Interviewer: The target is a bacterial ester cyclase: MNIERLKQKMVEFETAINHANEALMQQLVDSQAPFYTPIATEPLYGAAGFLAVVHFLRSGFADVHWKLEEAVAEGNTVAVRWTCSGTHSGEFMGIPPTGKRFSICTMNFYRFNDQEQIVSDTAAEGMIGILRAIGAVS

The starting binder is a nanobody: QLQLVESGGGLVQAGGSMRLSCAASNNSAGDWMGWHRQAPGKQRELVAKIFFTITTYADSVKGRFTISRDNTKNTVYLQMNSLKVEDTAVYYCAAELPIGRRTYWGQGTQVTVSS

This is the structural model for those sequences.
Amino acid sequence: MNIERLKQKMVEFETAINHANEALMQQLVDSQAPFYTPIATEPLYGAAGFLAVVHFLRSGFADVHWKLEEAVAEGNTVAVRWTCSGTHSGEFMGIPPTGKRFSICTMNFYRFNDQEQIVSDTAAEGMIGILRAIGAVS
Amino acid sequence: QLQLVESGGGLVQAGGSMRLSCAASNNSAGDWMGWHRQAPGKQRELVAKIFFTITTYADSVKGRFTISRDNTKNTVYLQMNSLKVEDTAVYYCAAELPIGRRTYWGQGTQVTVSS
Repeated sequence: MNIERLKQKMVEFETAINHANEALMQQLVDSQAPFYTPIATEPLYGAAGFLAVVHFLRSGFADVHWKLEEAVAEGNTVAVRWTCSGTHSGEFMGIPPTGKRFSICTMNFYRFNDQEQIVSDTAAEGMIGILRAIGAVS
Repeated sequence: QLQLVESGGGLVQAGGSMRLSCAASNNSAGDWMGWHRQAPGKQRELVAKIFFTITTYADSVKGRFTISRDNTKNTVYLQMNSLKVEDTAVYYCAAELPIGRRTYWGQGTQVTVSS
């Protein structure tokens, strides 16, 4: 697998998520790939699964934006560090808009098939995963 | 508080069609919206739900029912075609916050399918 091509696929992916571009996302993601997301207990599939999460975030953060900060590749895997930012401009998870901004670091491991399409996306949970597990946050 | 108001229920002949509507009091674009039903003596069951372009249907209604959504009106619709007597139930609109935290329910609308 050519790791420089896979890193270029992540640049295209950045464009696809920032523009909610279905056609481009369909080229970048295996149609049967399962993704485990915060919006459902069952996996969501393919480009529609990724875009459902993008649209979920846009519903509360109309200006949500991902900046690709760095990508490291080995074999069929690319690890990516993103900066995700937005303004709380709409109701989100039952919380009325606050007008506050966020800017956070996120990290994902993307695995690719032989057609250079994403077949898995593993996201870091961070401290919030611990806090939820012990009941400190909902 | 999010409130859901169903409309469109009533009496219909088997083989007929009916469309249910559910208006949400607040912007619900970030929620799963859907329909559940409860027949007499049975547990409430999922009929259909929608989030953006993703839809899920109970096996018993696939091909006959269609869920759709108009986010500009905060309204979800259930188009029910080829109705059967076993579709008779109270139909409840539901809004589900992601990650199973809370479900908001409408008061329900009766659908009766006569043979």

Where do they meet?

Designer: With each chain numbered sequentially, not by an antibody scheme, the binder's CDR2 lies against target helix residues Ala48, Ala52, His55 and Phe56, plus loop residues Ile39 and Leu44. CDR1 hydrogen-bonds to the target's Ile39 backbone, while CDR3 reaches its Pro38, Ile39, Phe56 and Met93. All structures and outcomes here come from computation, not from measurement.

Interviewer: Binder Gly100, in CDR3, has no steady contact with the target. Would Gly100Leu be considered affinity-maturing?

Designer: Yes, it is predicted to mature affinity, and this mutant becomes the baseline. Leucine rests against target Met93, probably burying hydrophobic surface that glycine cannot cover. Elsewhere, binder Phe52 and Leu97 pick up target Leu51 and Phe56, respectively, while binder Ile54 and Pro98 let go of target Ala52 and Phe56.

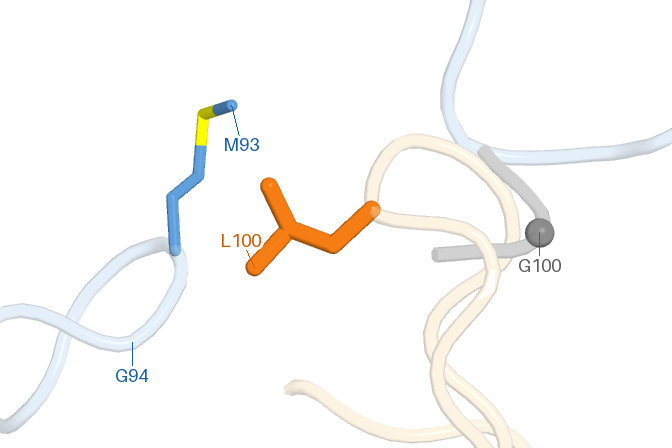
Gly100Leu, with the old residue in gray, the new one in orange, and target Met93 and Gly94 in blue. Each close-up shows one of several predicted models, with close polar atoms joined by dashes; a bond that most other predictions lack is treated as absent in the text.

Interviewer: Binder Thr53, in CDR2, grazes target Ala48. Does Thr53Gly outperform the baseline?

Designer: Yes, it outperforms in predicted binding and is carried forward. Glycine makes no lasting contact, but binder Phe52 trades target Leu51 for Ala52 and Phe56, and binder Ile54 regains target Ala52. A more permissive backbone may help these neighbors settle against the helix.

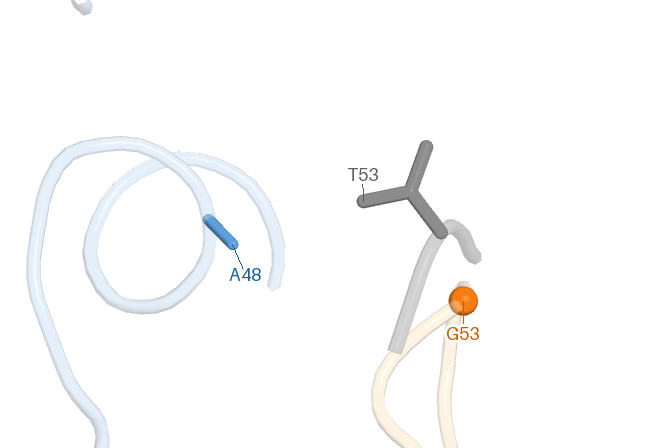
Thr53Gly beside target Ala48.

Interviewer: Binder Asn27, in CDR1, just brushes target Glu91. Gain, loss or no change from Asn27Arg?

Designer: A large predicted loss. Despite its opposite charge, arginine also only brushes the glutamate. Binder Ile99 gains target Ile39 and binder Leu97 loses target Phe56, but these shifts do not readily explain so large a drop.

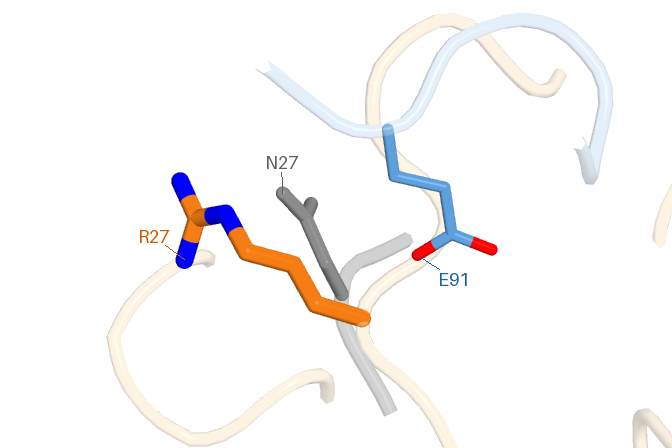
Asn27Arg beside target Glu91.

Interviewer: Binder Ile54, in CDR2, sits against target Leu44, Ala48 and Ala52. How should Ile54Tyr rank against the baseline?

Designer: Far above it in predicted binding, so this is the new baseline. Tyrosine lies across target Leu44, Tyr45, Ala48 and Gly49 and hydrogen-bonds to the Tyr45 backbone. The small alanine and glycine likely leave room for a flat ring, which the hydroxyl can anchor. Binder Asn27 also gains a hydrogen bond to target Glu91, and binder Phe52 reaches target Ser59, though binder Leu97 loses target Phe56.

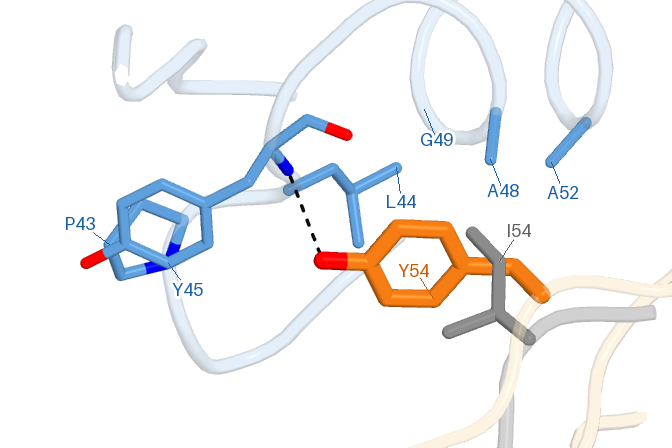
Ile54Tyr among target Leu44, Tyr45, Ala48, Gly49 and Ala52.

Interviewer: Binder Tyr54 now has that packing and the backbone hydrogen bond. In which direction does Tyr54Val push binding?

Designer: Sharply downward in the prediction. Valine keeps only target Ala48, and binder Phe52 loses target Ser59. The short, branched side chain seems unable to span the patch, and it has no hydroxyl to offer.

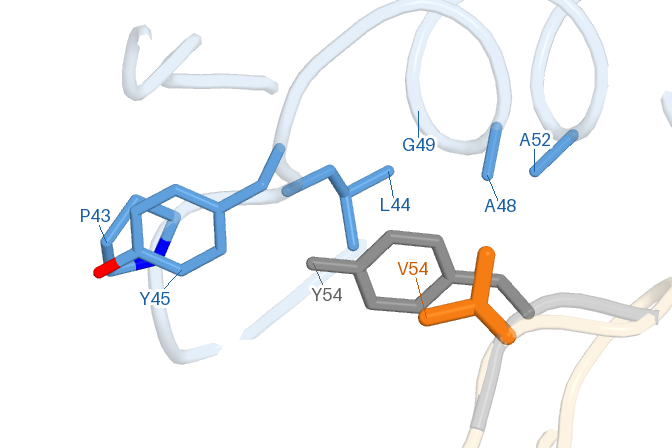
Tyr54Val among target Leu44, Tyr45, Ala48 and Gly49.

Interviewer: Binder Arg101, in CDR3, leans on target Arg132. Is Arg101Tyr predicted to strengthen or weaken binding?

Designer: Neither; predicted binding stays about the same, and the baseline keeps arginine. Tyrosine finds no stable partner, which suggests that the contact between these like-charged arginines contributes little overall.

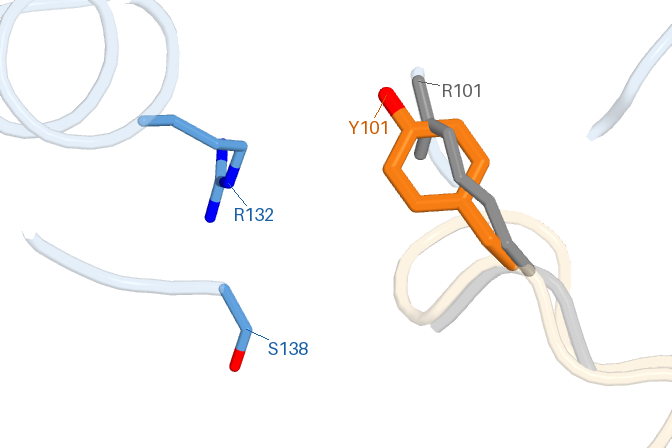
Arg101Tyr with target Arg132 and Ser138.

Interviewer: Back at binder Tyr54, the side chain covers target Leu44, Tyr45, Ala48 and Gly49. Would Tyr54Met mature affinity?

Designer: No, it erodes predicted affinity severely. The mutant cannot be placed reliably on the target, so its contacts are unknown. Methionine is long and hydrophobic, but that is apparently no replacement for a rigid ring with a hydrogen-bonding tip.

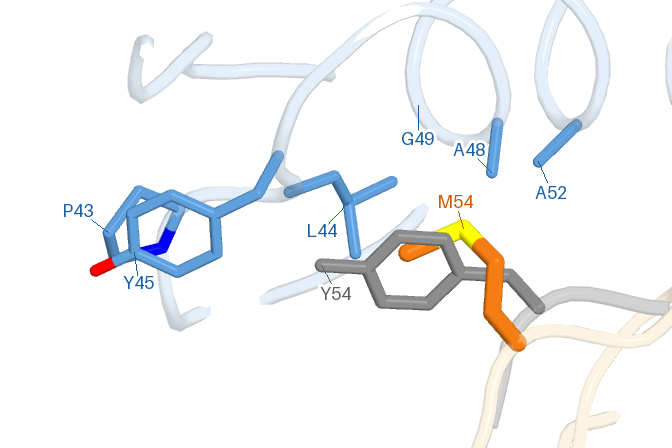
Tyr54Met with target Leu44, Tyr45, Ala48 and Gly49.

Interviewer: Binder Phe52, in CDR2, nestles against target Ala52, His55, Phe56 and Ser59. Does Phe52Pro outperform the baseline?

Designer: No, it is predicted to underperform by a wide margin, and no trustworthy bound arrangement emerges. Proline removes the aromatic face that meets the helix and also constrains the loop's backbone. Either could be responsible.

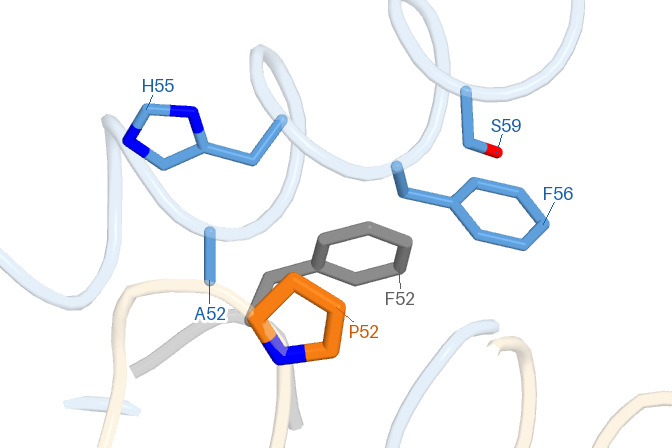
Phe52Pro with target Ala52, His55, Phe56 and Ser59.

Interviewer: Take that same phenylalanine on the target helix. Gain, loss or no change from Phe52Tyr?

Designer: A predicted loss. Tyrosine keeps the same partners and even adds a hydrogen bond to target Ser59, so the contacts alone do not explain it. Perhaps stripping water from the hydroxyl costs more than the bond returns.

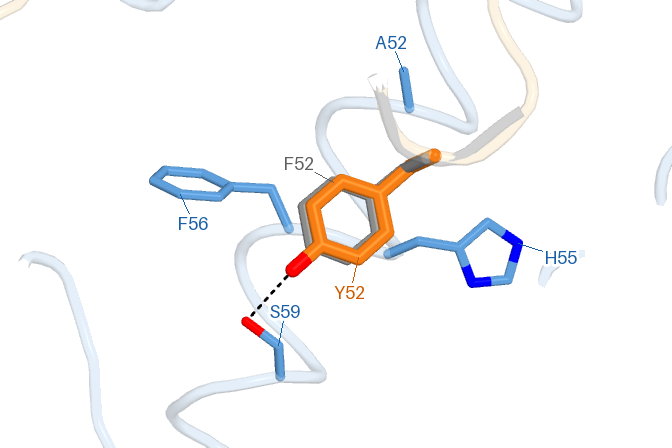
Phe52Tyr with target Ala52, His55, Phe56 and Ser59.

Interviewer: In the baseline, binder Trp32 of CDR1 hydrogen-bonds to the target's Ile39 backbone and touches its Ala40 and Leu44. Where does Trp32Ile rank?

Designer: Below the baseline in computed binding. Isoleucine retains only target Ala40. The likely cost is losing the indole, which supplies both a broad surface and an NH to donate to the target's backbone.

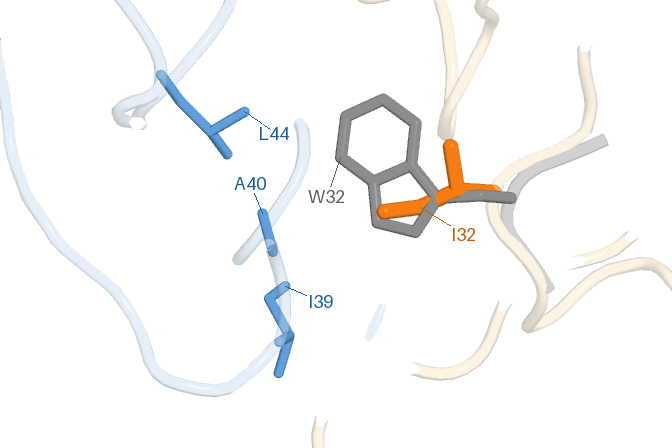
Trp32Ile beside target Ile39, Ala40 and Leu44.

Interviewer: Binder Asn27 now hydrogen-bonds to target Glu91. Which way does Asn27His push binding?

Designer: Downward, as modelled. Histidine only skims the glutamate, and the backbone-to-backbone hydrogen bond between binder Ile99 and target Pro38 disappears too. Asparagine's compact amide may fit here in a way that larger side chains do not.

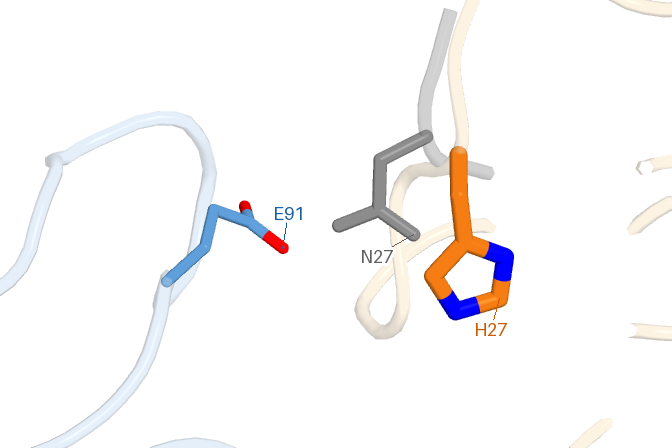
Asn27His beside target Glu91.

Interviewer: Binder Phe51, in CDR2, presses against target Ile39, Ala52 and Phe56. Is Phe51Pro expected to strengthen or weaken binding?

Designer: It is predicted to weaken it greatly, leaving the binder's position uncertain. Phenylalanine bridges a target loop and helix through hydrophobic contacts. Proline probably cannot fill that space, and it may distort CDR2 as well.

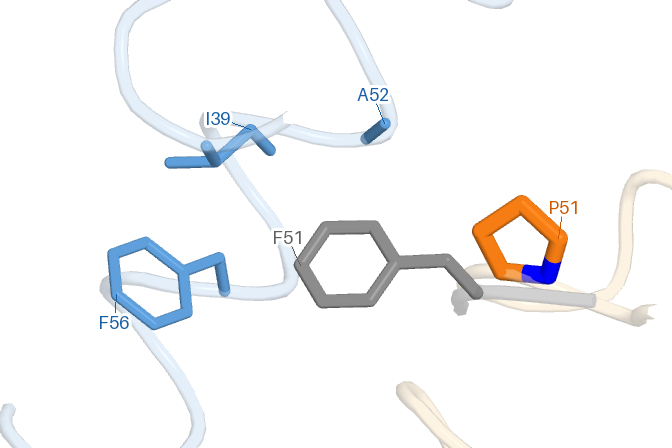
Phe51Pro with target Ile39, Ala52 and Phe56.

Interviewer: Phe51Val replaces that same bridging ring with a branched hydrophobic side chain. Would this substitution mature affinity?

Designer: No, predicted affinity falls steeply, again without a dependable picture of the complex. Valine lacks proline's backbone restriction, so losing the large ring is the simplest explanation for both mutants.

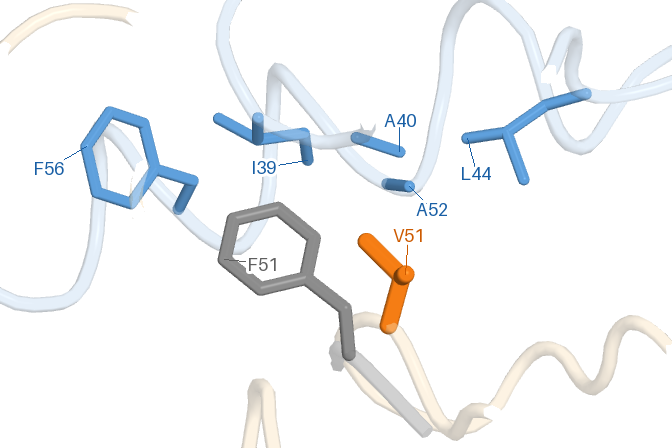
Phe51Val with target Ile39, Ala40, Leu44, Ala52 and Phe56.

Interviewer: Binder Tyr54 bonds to the target's Tyr45 backbone and covers the patch around it. Does Tyr54Lys outperform the baseline?

Designer: No, its predicted binding is far poorer, and its placement is too uncertain to assign contacts. Lysine can donate hydrogen bonds, but it would bring a charge to a largely nonpolar patch. Like valine and methionine, it lacks the ring and hydroxyl that seem to suit this spot.

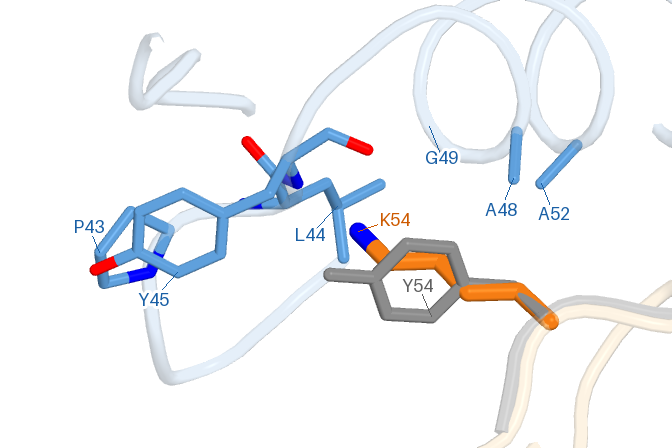
Tyr54Lys, laid onto the baseline's pose, with target Leu44, Tyr45, Ala48 and Gly49.

Interviewer: Binder Trp32 holds the target's Ile39 backbone and rests on its Ala40 and Leu44. Gain, loss or no change from Trp32Val?

Designer: A large predicted loss. Valine keeps no consistent contact, not even the one isoleucine makes with target Ala40. Reach appears to matter here, since the smaller replacement fares worse.

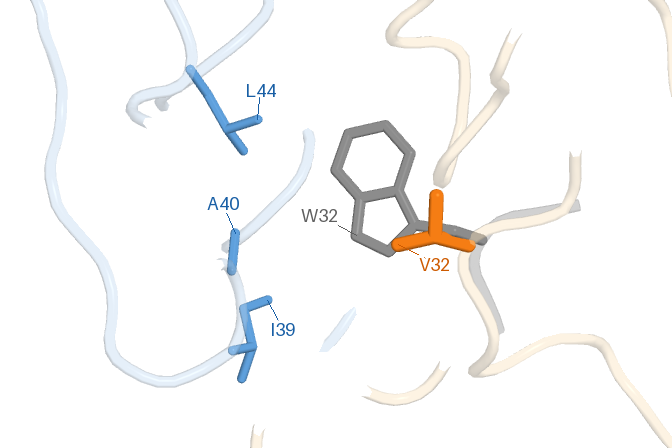
Trp32Val with target Ile39, Ala40 and Leu44.

Interviewer: Which design comes out best overall?

Designer: Thr53Gly/Ile54Tyr/Gly100Leu, which ranks far above the start in predicted binding and has a confidently modelled interface. Its sequence is: QLQLVESGGGLVQAGGSMRLSCAASNNSAGDWMGWHRQAPGKQRELVAKIFFGYTTYADSVKGRFTISRDNTKNTVYLQMNSLKVEDTAVYYCAAELPILRRTYWGQGTQVTVSS

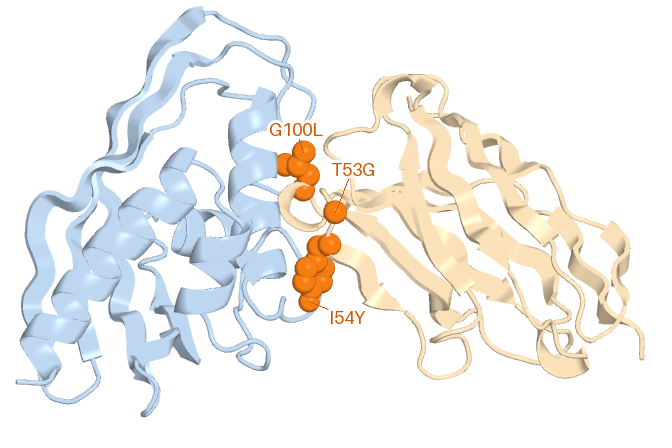
The whole complex, with the target in pale blue, the binder in pale orange, and Thr53Gly/Ile54Tyr/Gly100Leu as orange spheres.

Interviewer: What does this target want from a binder?

Designer: The predictions favor an aromatic core on the binder. Trp32 holds the target's Ile39 backbone, Phe51 bridges loop and helix, Phe52 lies along the helix, and Tyr54 covers target Ala48 and Gly49 while bonding to the target's Tyr45 backbone.

Around that core, they favor glycine at binder position 53, probably for backbone freedom, leucine at 100 against target Met93, and asparagine at 27 facing target Glu91. Binder position 101 accepts tyrosine as readily as arginine. Binder Lys49 hydrogen-bonds to target Thr41, and binder Leu97, Pro98 and Ile99 line the target's loops, but no substitution tests their importance.

The predictions argue against replacing the core rings with smaller or flexible side chains, and against proline at binder positions 51 and 52. They also caution against trusting a polar group simply because a partner is near: neither arginine at binder position 27, beside target Glu91, nor tyrosine at 52, beside target Ser59, is favored over the residue it replaces.